Biochemist: The target is the Mrr-like N-terminal domain-containing protein of a restriction system, from a Candidatus Bathyarchaeota archaeon, and we may have just one domain of it.

The target's sequence: MEKRTTKPEYIEPLLNTLKKLGKTEEETLYEQTYKTIKTKLYPSDRAILPNGEPRWRYQMQHMLDGLVESGKIIKKEGKIWVNENQRS

The starting design, an 85-residue minibinder: NLYPSKEEIHDILSMDHEELLKKLKENPDFFFKIIDKDIENNPEKSKESRKLKKLLKKFKNGKISKKDQEKLAIAVTKLLDKIDQ

The two are predicted to dock like this:
Amino acid sequence: MEKRTTKPEYIEPLLNTLKKLGKTEEETLYEQTYKTIKTKLYPSDRAILPNGEPRWRYQMQHMLDGLVESGKIIKKEGKIWVNENQRS
Amino acid sequence: NLYPSKEEIHDILSMDHEELLKKLKENPDFFFKIIDKDIENNPEKSKESRKLKKLLKKFKNGKISKKDQEKLAIAVTKLLDKIDQ
């Protein structure tokens, strides 16, 4: 199997990017996060999945969903931001 | 008990066409169970899952066209997206 970025490796870039952006839209978060890590991605991270998305984007979405579920990130009405008073 | 688990769904949804087709060939029973559960849970809306089951059976038992392999991979992805909802 070709080397690829692991799922947890997307968490810190997502959080750091969202902290810099402030309240933003999910799509903007993925695009800006990608820019911060694109030189570190492996070719296998760029593979197009059957749903039409690059693997890196799907993996970011999956990890972001986990961060919302855990309460680290708030997502409401198409906007997304870091929960500064997060409780687990 | 969830079958498949959320993590199993996301692992499969992160596979490209080649990886997914390989998985379908190597362990078709895993996917037959998913398909059968969908038919059982949604009898009125089972047409697509029944078509998927037939296509997977053909793929398990021999070669299918590249176009049908693509249809198979996309259909499996759609089913897993539905279940993940």
């Amino acid at each position: 199997m070709e080397k690829r970025t692991t799922k947890p490796e997307y968490i810190e870039p997502l959080l750091n990017t969202l902290k810099k952006l402030g309240k933003t839209e999910e799509e903007t978060l993925y695009e800006q996060t990608y820019k911060t890590i694109k030189t570190k991605l492996y070719p296998s991270d760029r593979a197009i999945l059957p749903n039409g998305e690059p693997r890196w984007r799907y993996q970011m979405q999956h990890m972001l969903d986990g961060l919302v579920e855990s309460g680290k990130i708030i997502k409401k009405e198409g906007k997304i931001w870091v929960n500064e008073n997060q409780r687990s | 008990n969830l079958y498949p688990s959320k993590e199993e769904i996301h692992d499969i949804l992160s596979m490209d066409h080649e990886e997914l087709l390989k998985k379908l060939k190597e362990n078709p029973d895993f996917f037959f169970k998913i398909i059968d559960k969908d038919i059982e849970n949604n009898p009125e809306k089972s047409k697509e899952s029944r078509k998927l089951k037939k296509l997977l059976k053909k793929f398990k038992n021999g070669k299918i066209s590249k176009k049908d392999q693509e249809k198979l991979a996309i259909a499996v992805t759609k089913l897993l997206d539905k279940i993940d909802q």

Where is the site?

Structural biologist: It spans the target's helical residues Lys7, Arg55, Tyr58, Gln59 and His62, with Arg4 and Ala47 through Asn51 in loops. Every structure and effect here is predicted, with no input from binding measurements.

Biochemist: Each mutant is compared with the parent, the best binder so far. Take Glu7Gln + Asp11Glu + Asp16Met + Glu19Gln. The binder's Glu7 and Asp11 form salt bridges with target Lys7, Asp16 with Arg55, and Glu19 with Arg4 and Arg55. What is the net effect on binding?

Structural biologist: A large predicted loss, with no reliable placement on the target. Removing so much negative charge opposite a basic surface is the likely cause, though no single mutation can be blamed.

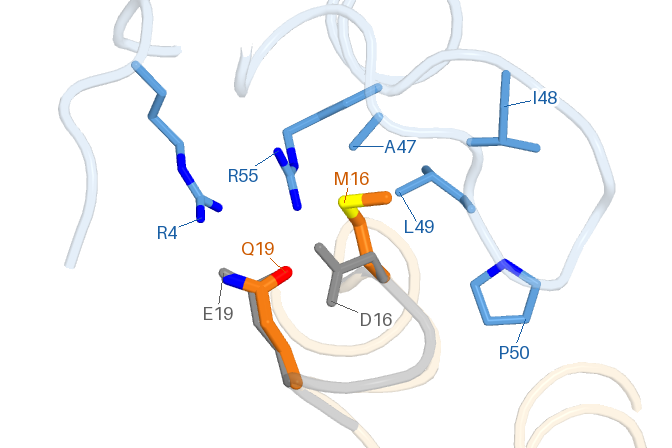
Asp16Met and Glu19Gln overlaid on the parent's pose near target Arg4 and Arg55, with old side chains gray, new ones orange and target residues blue. Each close-up shows one of several predicted models, with close polar atoms joined by dashes; a bond that most other predictions lack is treated as absent in the text.

Biochemist: Thr77, in the binder's fifth helix, rests against target Pro50. Is Thr77Ser neutral?

Structural biologist: No, it's predicted to be beneficial, and it becomes the parent. Serine only grazes target Pro50 and Asn51. Dropping the methyl group may ease the fit against that loop, but the contacts don't establish why.

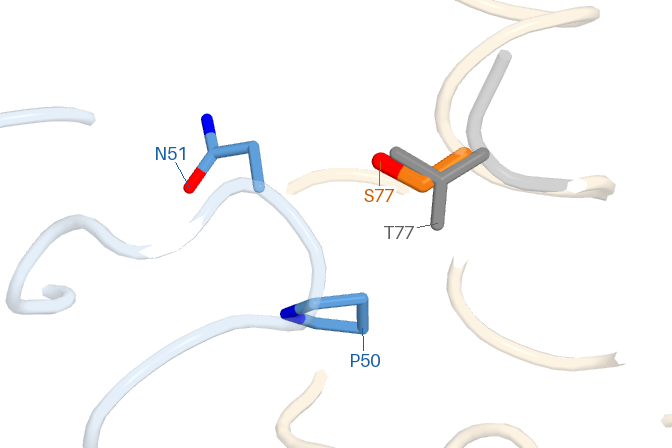
Thr77Ser beside target Pro50 and Asn51.

Biochemist: His17, in the second helix, also lies against target Pro50. With His17Phe, should we expect improvement?

Structural biologist: Yes, a large improvement is expected, and we carry it forward. Phenylalanine keeps the same partner. Proline rings stack well with aromatic faces, and this more hydrophobic ring probably costs less to take out of water.

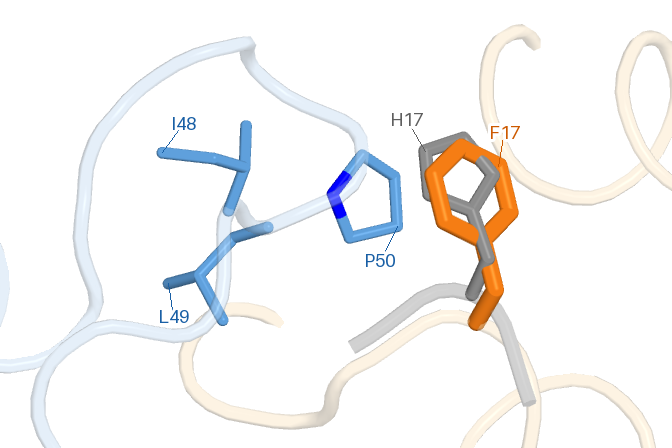
His17Phe with target Ile48, Leu49 and Pro50.

Biochemist: What does Glu7Lys do to binding? It replaces a first-helix acid that pairs with target Lys7.

Structural biologist: The prediction is a net loss. The binder's new lysine finds no stable partner, and presumably trades attraction to the target's lysine for repulsion.

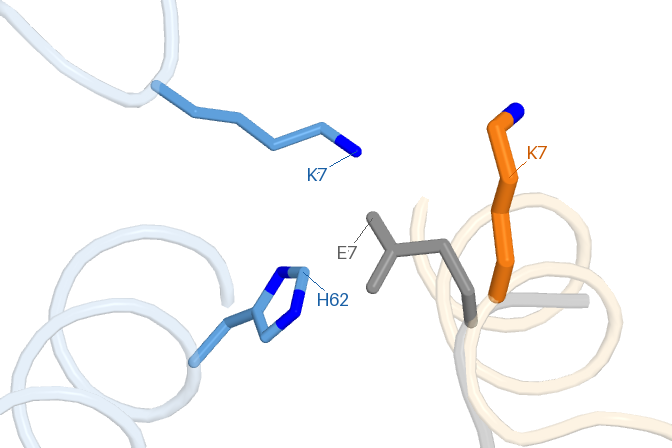
Glu7Lys near target Lys7 and His62.

Biochemist: Is Glu7Gln, at that same salt bridge, a neutral change?

Structural biologist: No, it's computed to be detrimental. Glutamine makes no lasting contact with the target. It is nearly the shape of glutamate, which suggests that the charge is what counts.

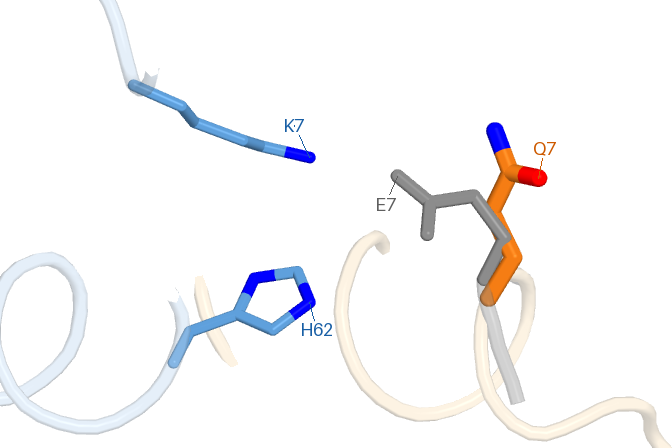
Glu7Gln near target Lys7 and His62.

Biochemist: Ser14, in the first helix, touches target Tyr58 and has a backbone hydrogen bond to Arg55. Would Ser14Met improve the binder?

Structural biologist: No, expect a steep decline. Both interactions survive, and binder Ser77 even settles against target Pro50, so the contacts don't explain it. Methionine may be too bulky where the helix approaches the target so closely.

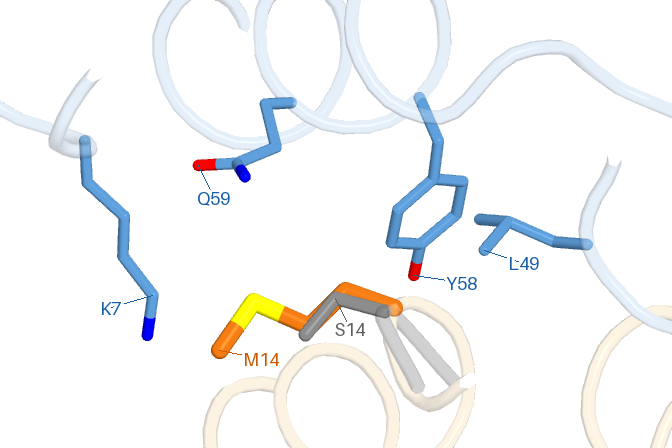
Ser14Met among target Lys7, Leu49, Tyr58 and Gln59.

Biochemist: Consider Glu7Pro + His10Arg + Asp11Glu + Leu13Ile, all in the first helix. The acids pair with target Lys7, His10 hydrogen-bonds to Tyr58 and lies against it and His62, and Leu13 touches Tyr58. What's the net effect?

Structural biologist: A large predicted loss. Pro7 and Glu11 don't hold target Lys7, and binder Asp16 loses Arg55. Arg10 touches and hydrogen-bonds to target His62 but leaves Tyr58, which Ile13 retains. Binder Leu20 and Ser77 close on target Pro50, and Ser77 bonds to the Asn51 backbone. The lost salt bridges may outweigh those gains, and proline may distort the helix.

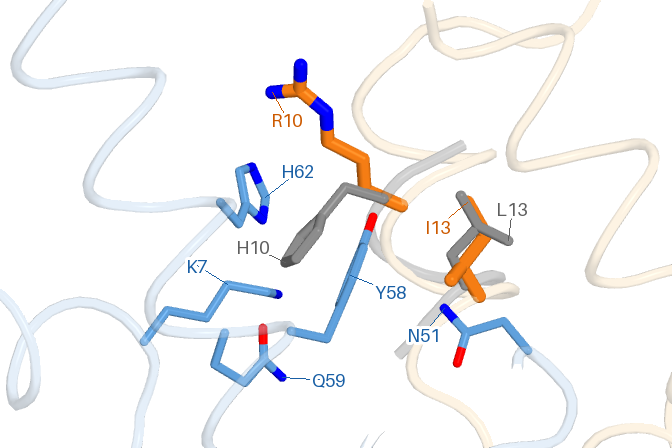
His10Arg and Leu13Ile around target Tyr58 and His62.

Biochemist: Is Asp11Glu + Leu20Arg + Ser77Gln + Asp81Gln neutral? In the parent, Asp11 pairs with target Lys7, while Leu20 brushes Pro50, Ser77 brushes Pro50 and Asn51, and Asp81 brushes Asn51.

Structural biologist: No, it's predicted to be strongly detrimental, and the binding arrangement becomes uncertain. Longer side chains might crowd the target loop, and the added positive charge probably suits this site poorly, but these effects can't be separated.

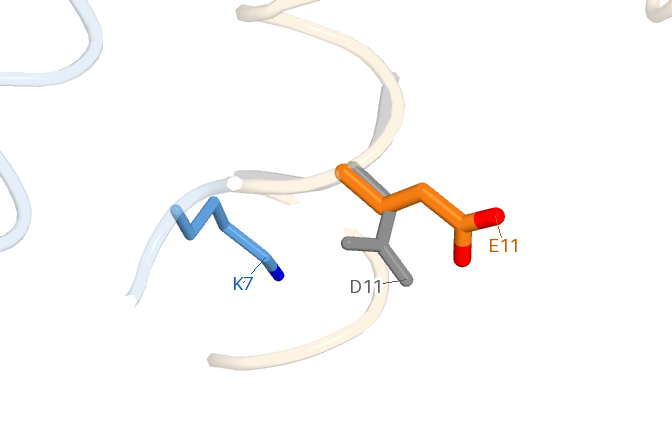
Asp11Glu overlaid on the parent's pose beside target Lys7.

Biochemist: Should we expect improvement from Glu7Arg + Asp11Leu + Leu13Ile + Leu20Val? That replaces the acids holding target Lys7, a leucine against Tyr58 and another at the edge of Pro50.

Structural biologist: No, expect a sharp decline, with no trustworthy model of the complex. Target Lys7 is denied its acidic partners and offered an arginine, a plausible cause. Isoleucine and valine also suit helices less well than leucine.

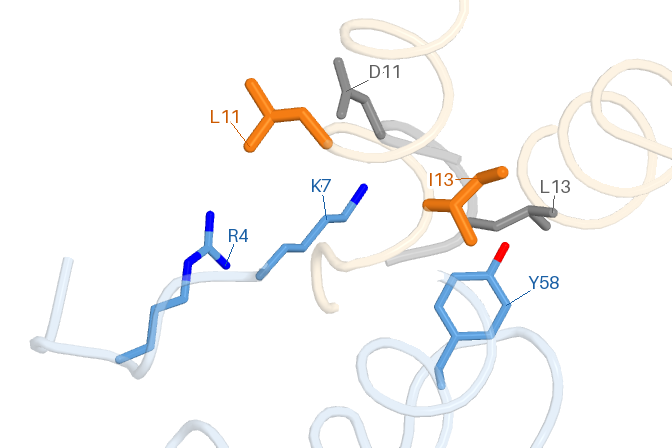
Leu13Ile and Asp11Leu with target Arg4, Lys7 and Tyr58.

Biochemist: His10 hydrogen-bonds to target Tyr58 and nestles against it and His62. What is the net effect of His10Asp?

Structural biologist: A predicted loss. Yet aspartate forms a salt bridge with target Lys7, hydrogen-bonds to Tyr58 and His62, and still lies against His62. Perhaps these polar contacts don't repay the cost of partly burying a charge and giving up a ring next to Tyr58.

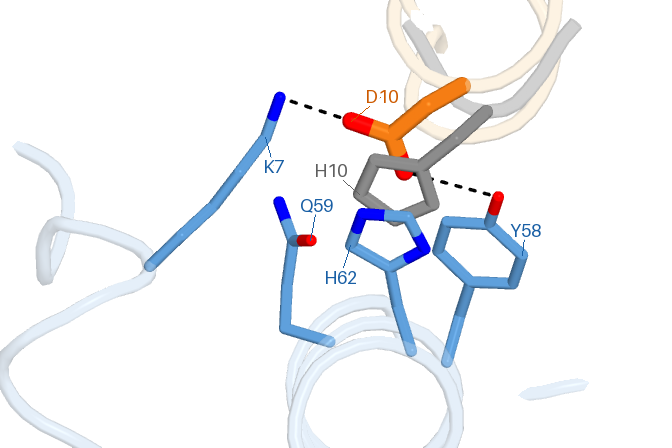
His10Asp among target Lys7, Tyr58, Gln59 and His62.

Biochemist: Is Asp11Pro neutral, given the aspartate's salt bridge to target Lys7?

Structural biologist: No, it's very detrimental in the prediction. Proline makes no sustained target contact, although binder Leu20 gains contact with target Pro50, and Ser77 with Pro50 and Asn51. Proline both removes the charge and lacks the backbone NH a helix needs, so either could be responsible.

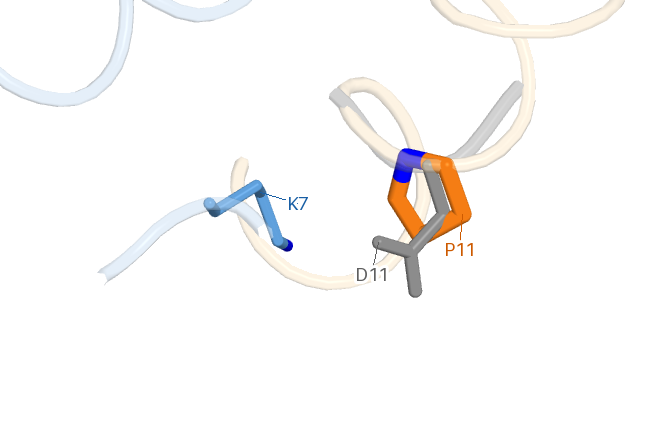
Asp11Pro beside target Lys7.

Biochemist: If Glu7Asp shortens the other acid paired with target Lys7, should the binder improve?

Structural biologist: No, expect no meaningful change, so the parent stays. Aspartate doesn't maintain the salt bridge, yet avoids the penalty of glutamine or lysine. Negative charge nearby may be enough, even without a fixed pairing.

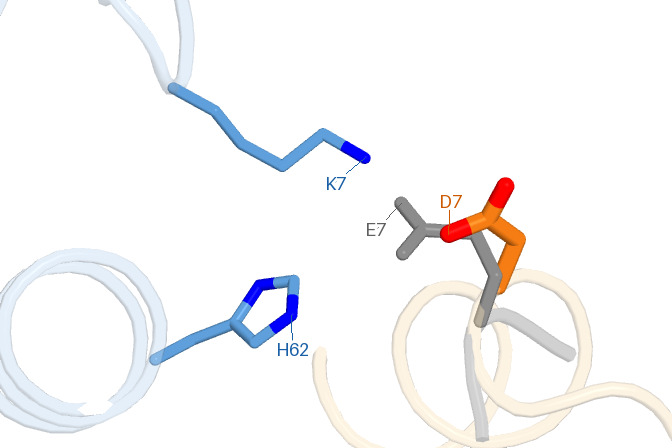
Glu7Asp near target Lys7 and His62.

Biochemist: Asp16, in the loop after the binder's first helix, pairs with target Arg55. What does Asp16Ser do overall?

Structural biologist: No net effect is predicted, and it isn't kept. Serine just skims target Leu49, Pro50 and Arg55. The salt bridge seems dispensable, perhaps because binder Glu19 also serves that arginine.

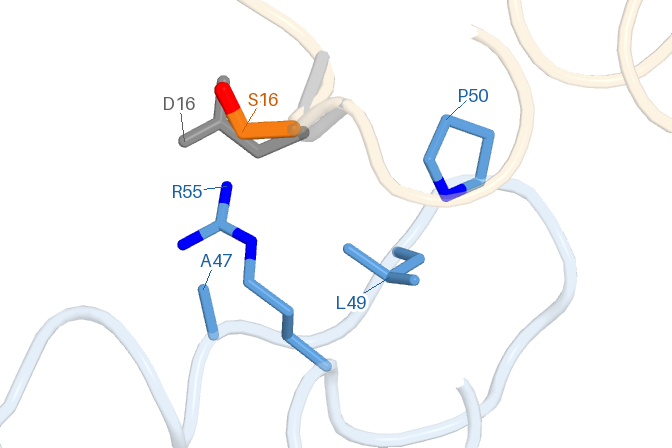
Asp16Ser with target Ala47, Leu49, Pro50 and Arg55.

Biochemist: Is Glu7Trp + Asp11Thr + Asp16Asn + Ser77Pro neutral? The acids pair with target Lys7 and Arg55, and the serine lightly meets Pro50 and Asn51.

Structural biologist: No, the computed effect is severely detrimental, and the binder has no well-defined position. Stripping acids probably weakens attraction to the target, and proline could disrupt the fifth helix. Their shares are unknown.

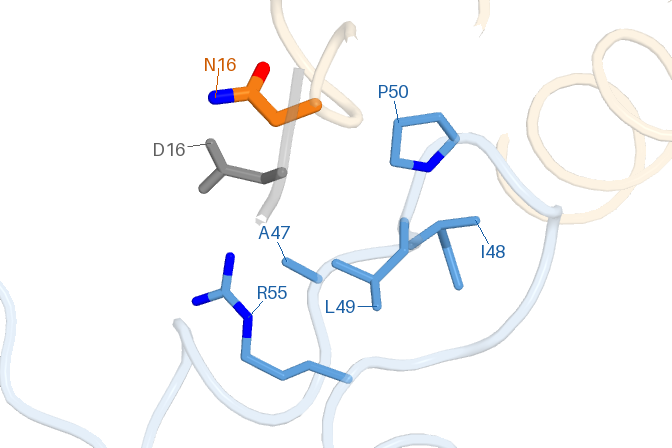
Asp16Asn near target Arg55 and the loop from Ala47 to Pro50.

Biochemist: Glu19, in the second helix, bridges target Arg4 and Arg55. Should Glu19Arg improve things?

Structural biologist: No, expect a decline. The new arginine puts a positive charge close to target Arg4, and binder Asp16 loses its bridge to Arg55 as well. Repulsion probably unsettles this whole charged cluster.

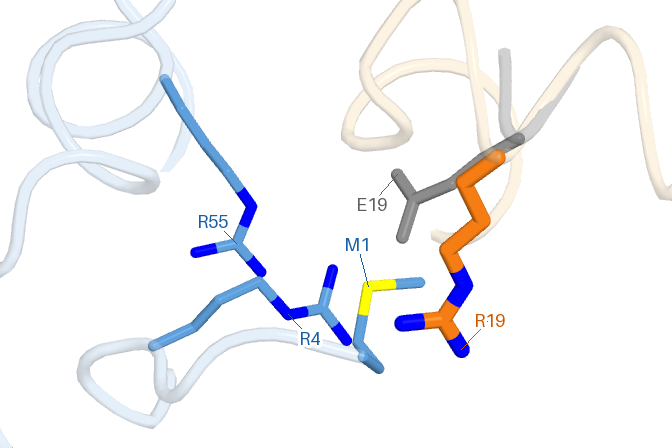
Glu19Arg with target Met1, Arg4 and Arg55.

Biochemist: Ile39, in the third helix, has no persistent target contact. What is the net effect of Ile39Val?

Structural biologist: Essentially none is predicted, and the parent stands. Valine also stays clear of the target, and the fold apparently tolerates the smaller side chain.

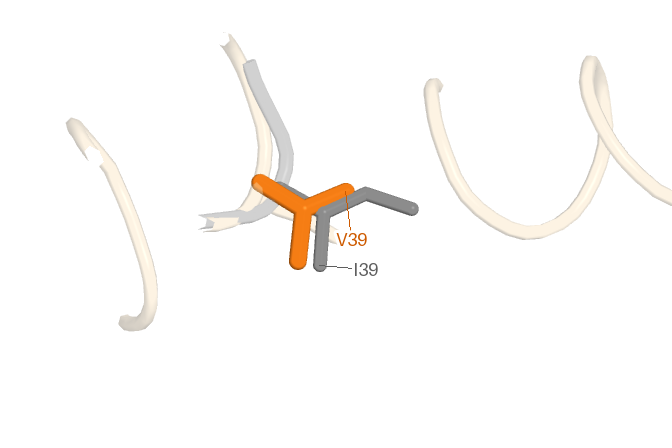
Ile39Val, with no target residue close enough to be drawn.

Biochemist: Is Phe30Met + Lys45His + Lys57Glu + Asp81Thr neutral? These lie in the third helix, a loop, the fourth helix and the fifth, respectively. Only Asp81 reaches the target, grazing Asn51.

Structural biologist: No, it's predicted to be beneficial, and this is the new parent. None of the new residues engages the target steadily, though binder Ser77 now rests against target Pro50. A more negative overall charge or a subtle adjustment of the fold might help, but no one mutation can take the credit.

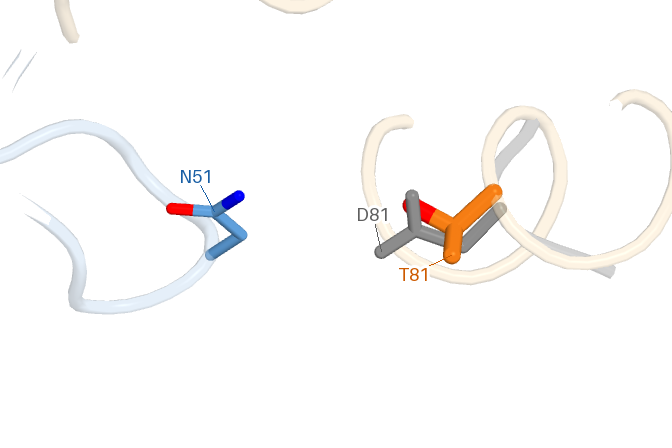
Asp81Thr near target Asn51.

Biochemist: In this parent, Glu7 still pairs with target Lys7. Should we expect improvement from Glu7Gln here?

Structural biologist: No, expect a decline. Glutamine makes only glancing contact with target Lys7 and His62. As in the earlier parent, the missing charge is the likely reason.

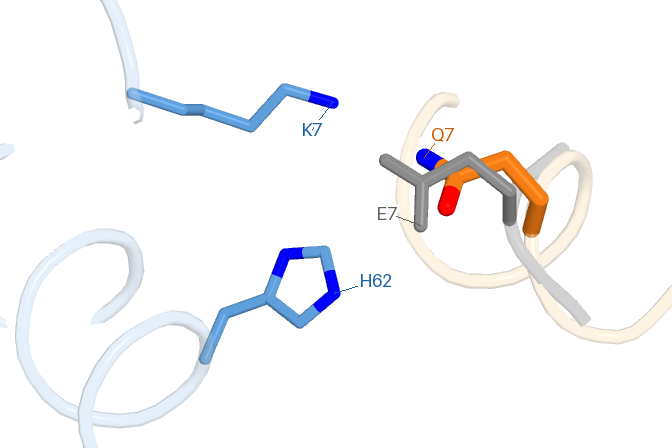
Glu7Gln in the updated parent, near target Lys7 and His62.

Biochemist: Which design is best overall?

Structural biologist: The one carrying His17Phe + Phe30Met + Lys45His + Lys57Glu + Thr77Ser + Asp81Thr. It is predicted to bind far better than the start, and its interface is modelled with confidence.

Its sequence: NLYPSKEEIHDILSMDFEELLKKLKENPDMFFKIIDKDIENNPEHSKESRKLKKLLEKFKNGKISKKDQEKLAIAVSKLLTKIDQ

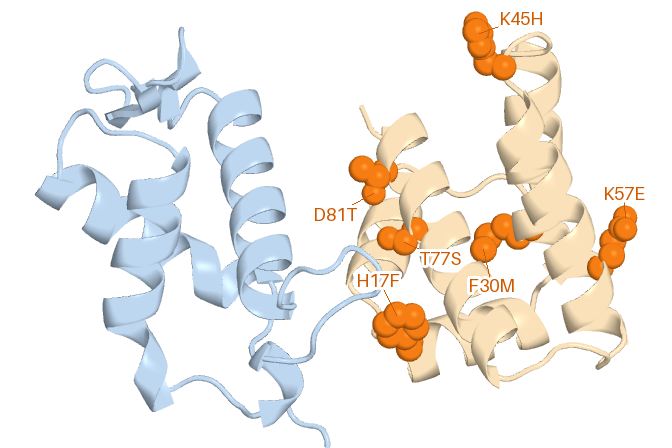
The final complex, with the target pale blue, the binder pale orange and side chains that differ from the start as orange spheres.

Biochemist: So what does this target want from a binder?

Structural biologist: The predictions favor acids facing its basic residues: Glu7 and Asp11 opposite target Lys7, and Glu19 opposite Arg4 and Arg55. Binder position 7 tolerates aspartate, and Asp16 can give way to serine.

Around target Tyr58, they favor keeping the binder's His10, which also meets His62, and a small Ser14. Leu13 supplies hydrophobic contact there, though it is never changed alone. Against target Pro50, they favor a hydrophobic ring, Phe17, and a small side chain, Ser77.

They argue against neutralizing binder position 7, positive charge at 7 or 19, aspartate at 10, bulk at 14 and proline at 11. Extra contacts alone don't guarantee better predicted binding.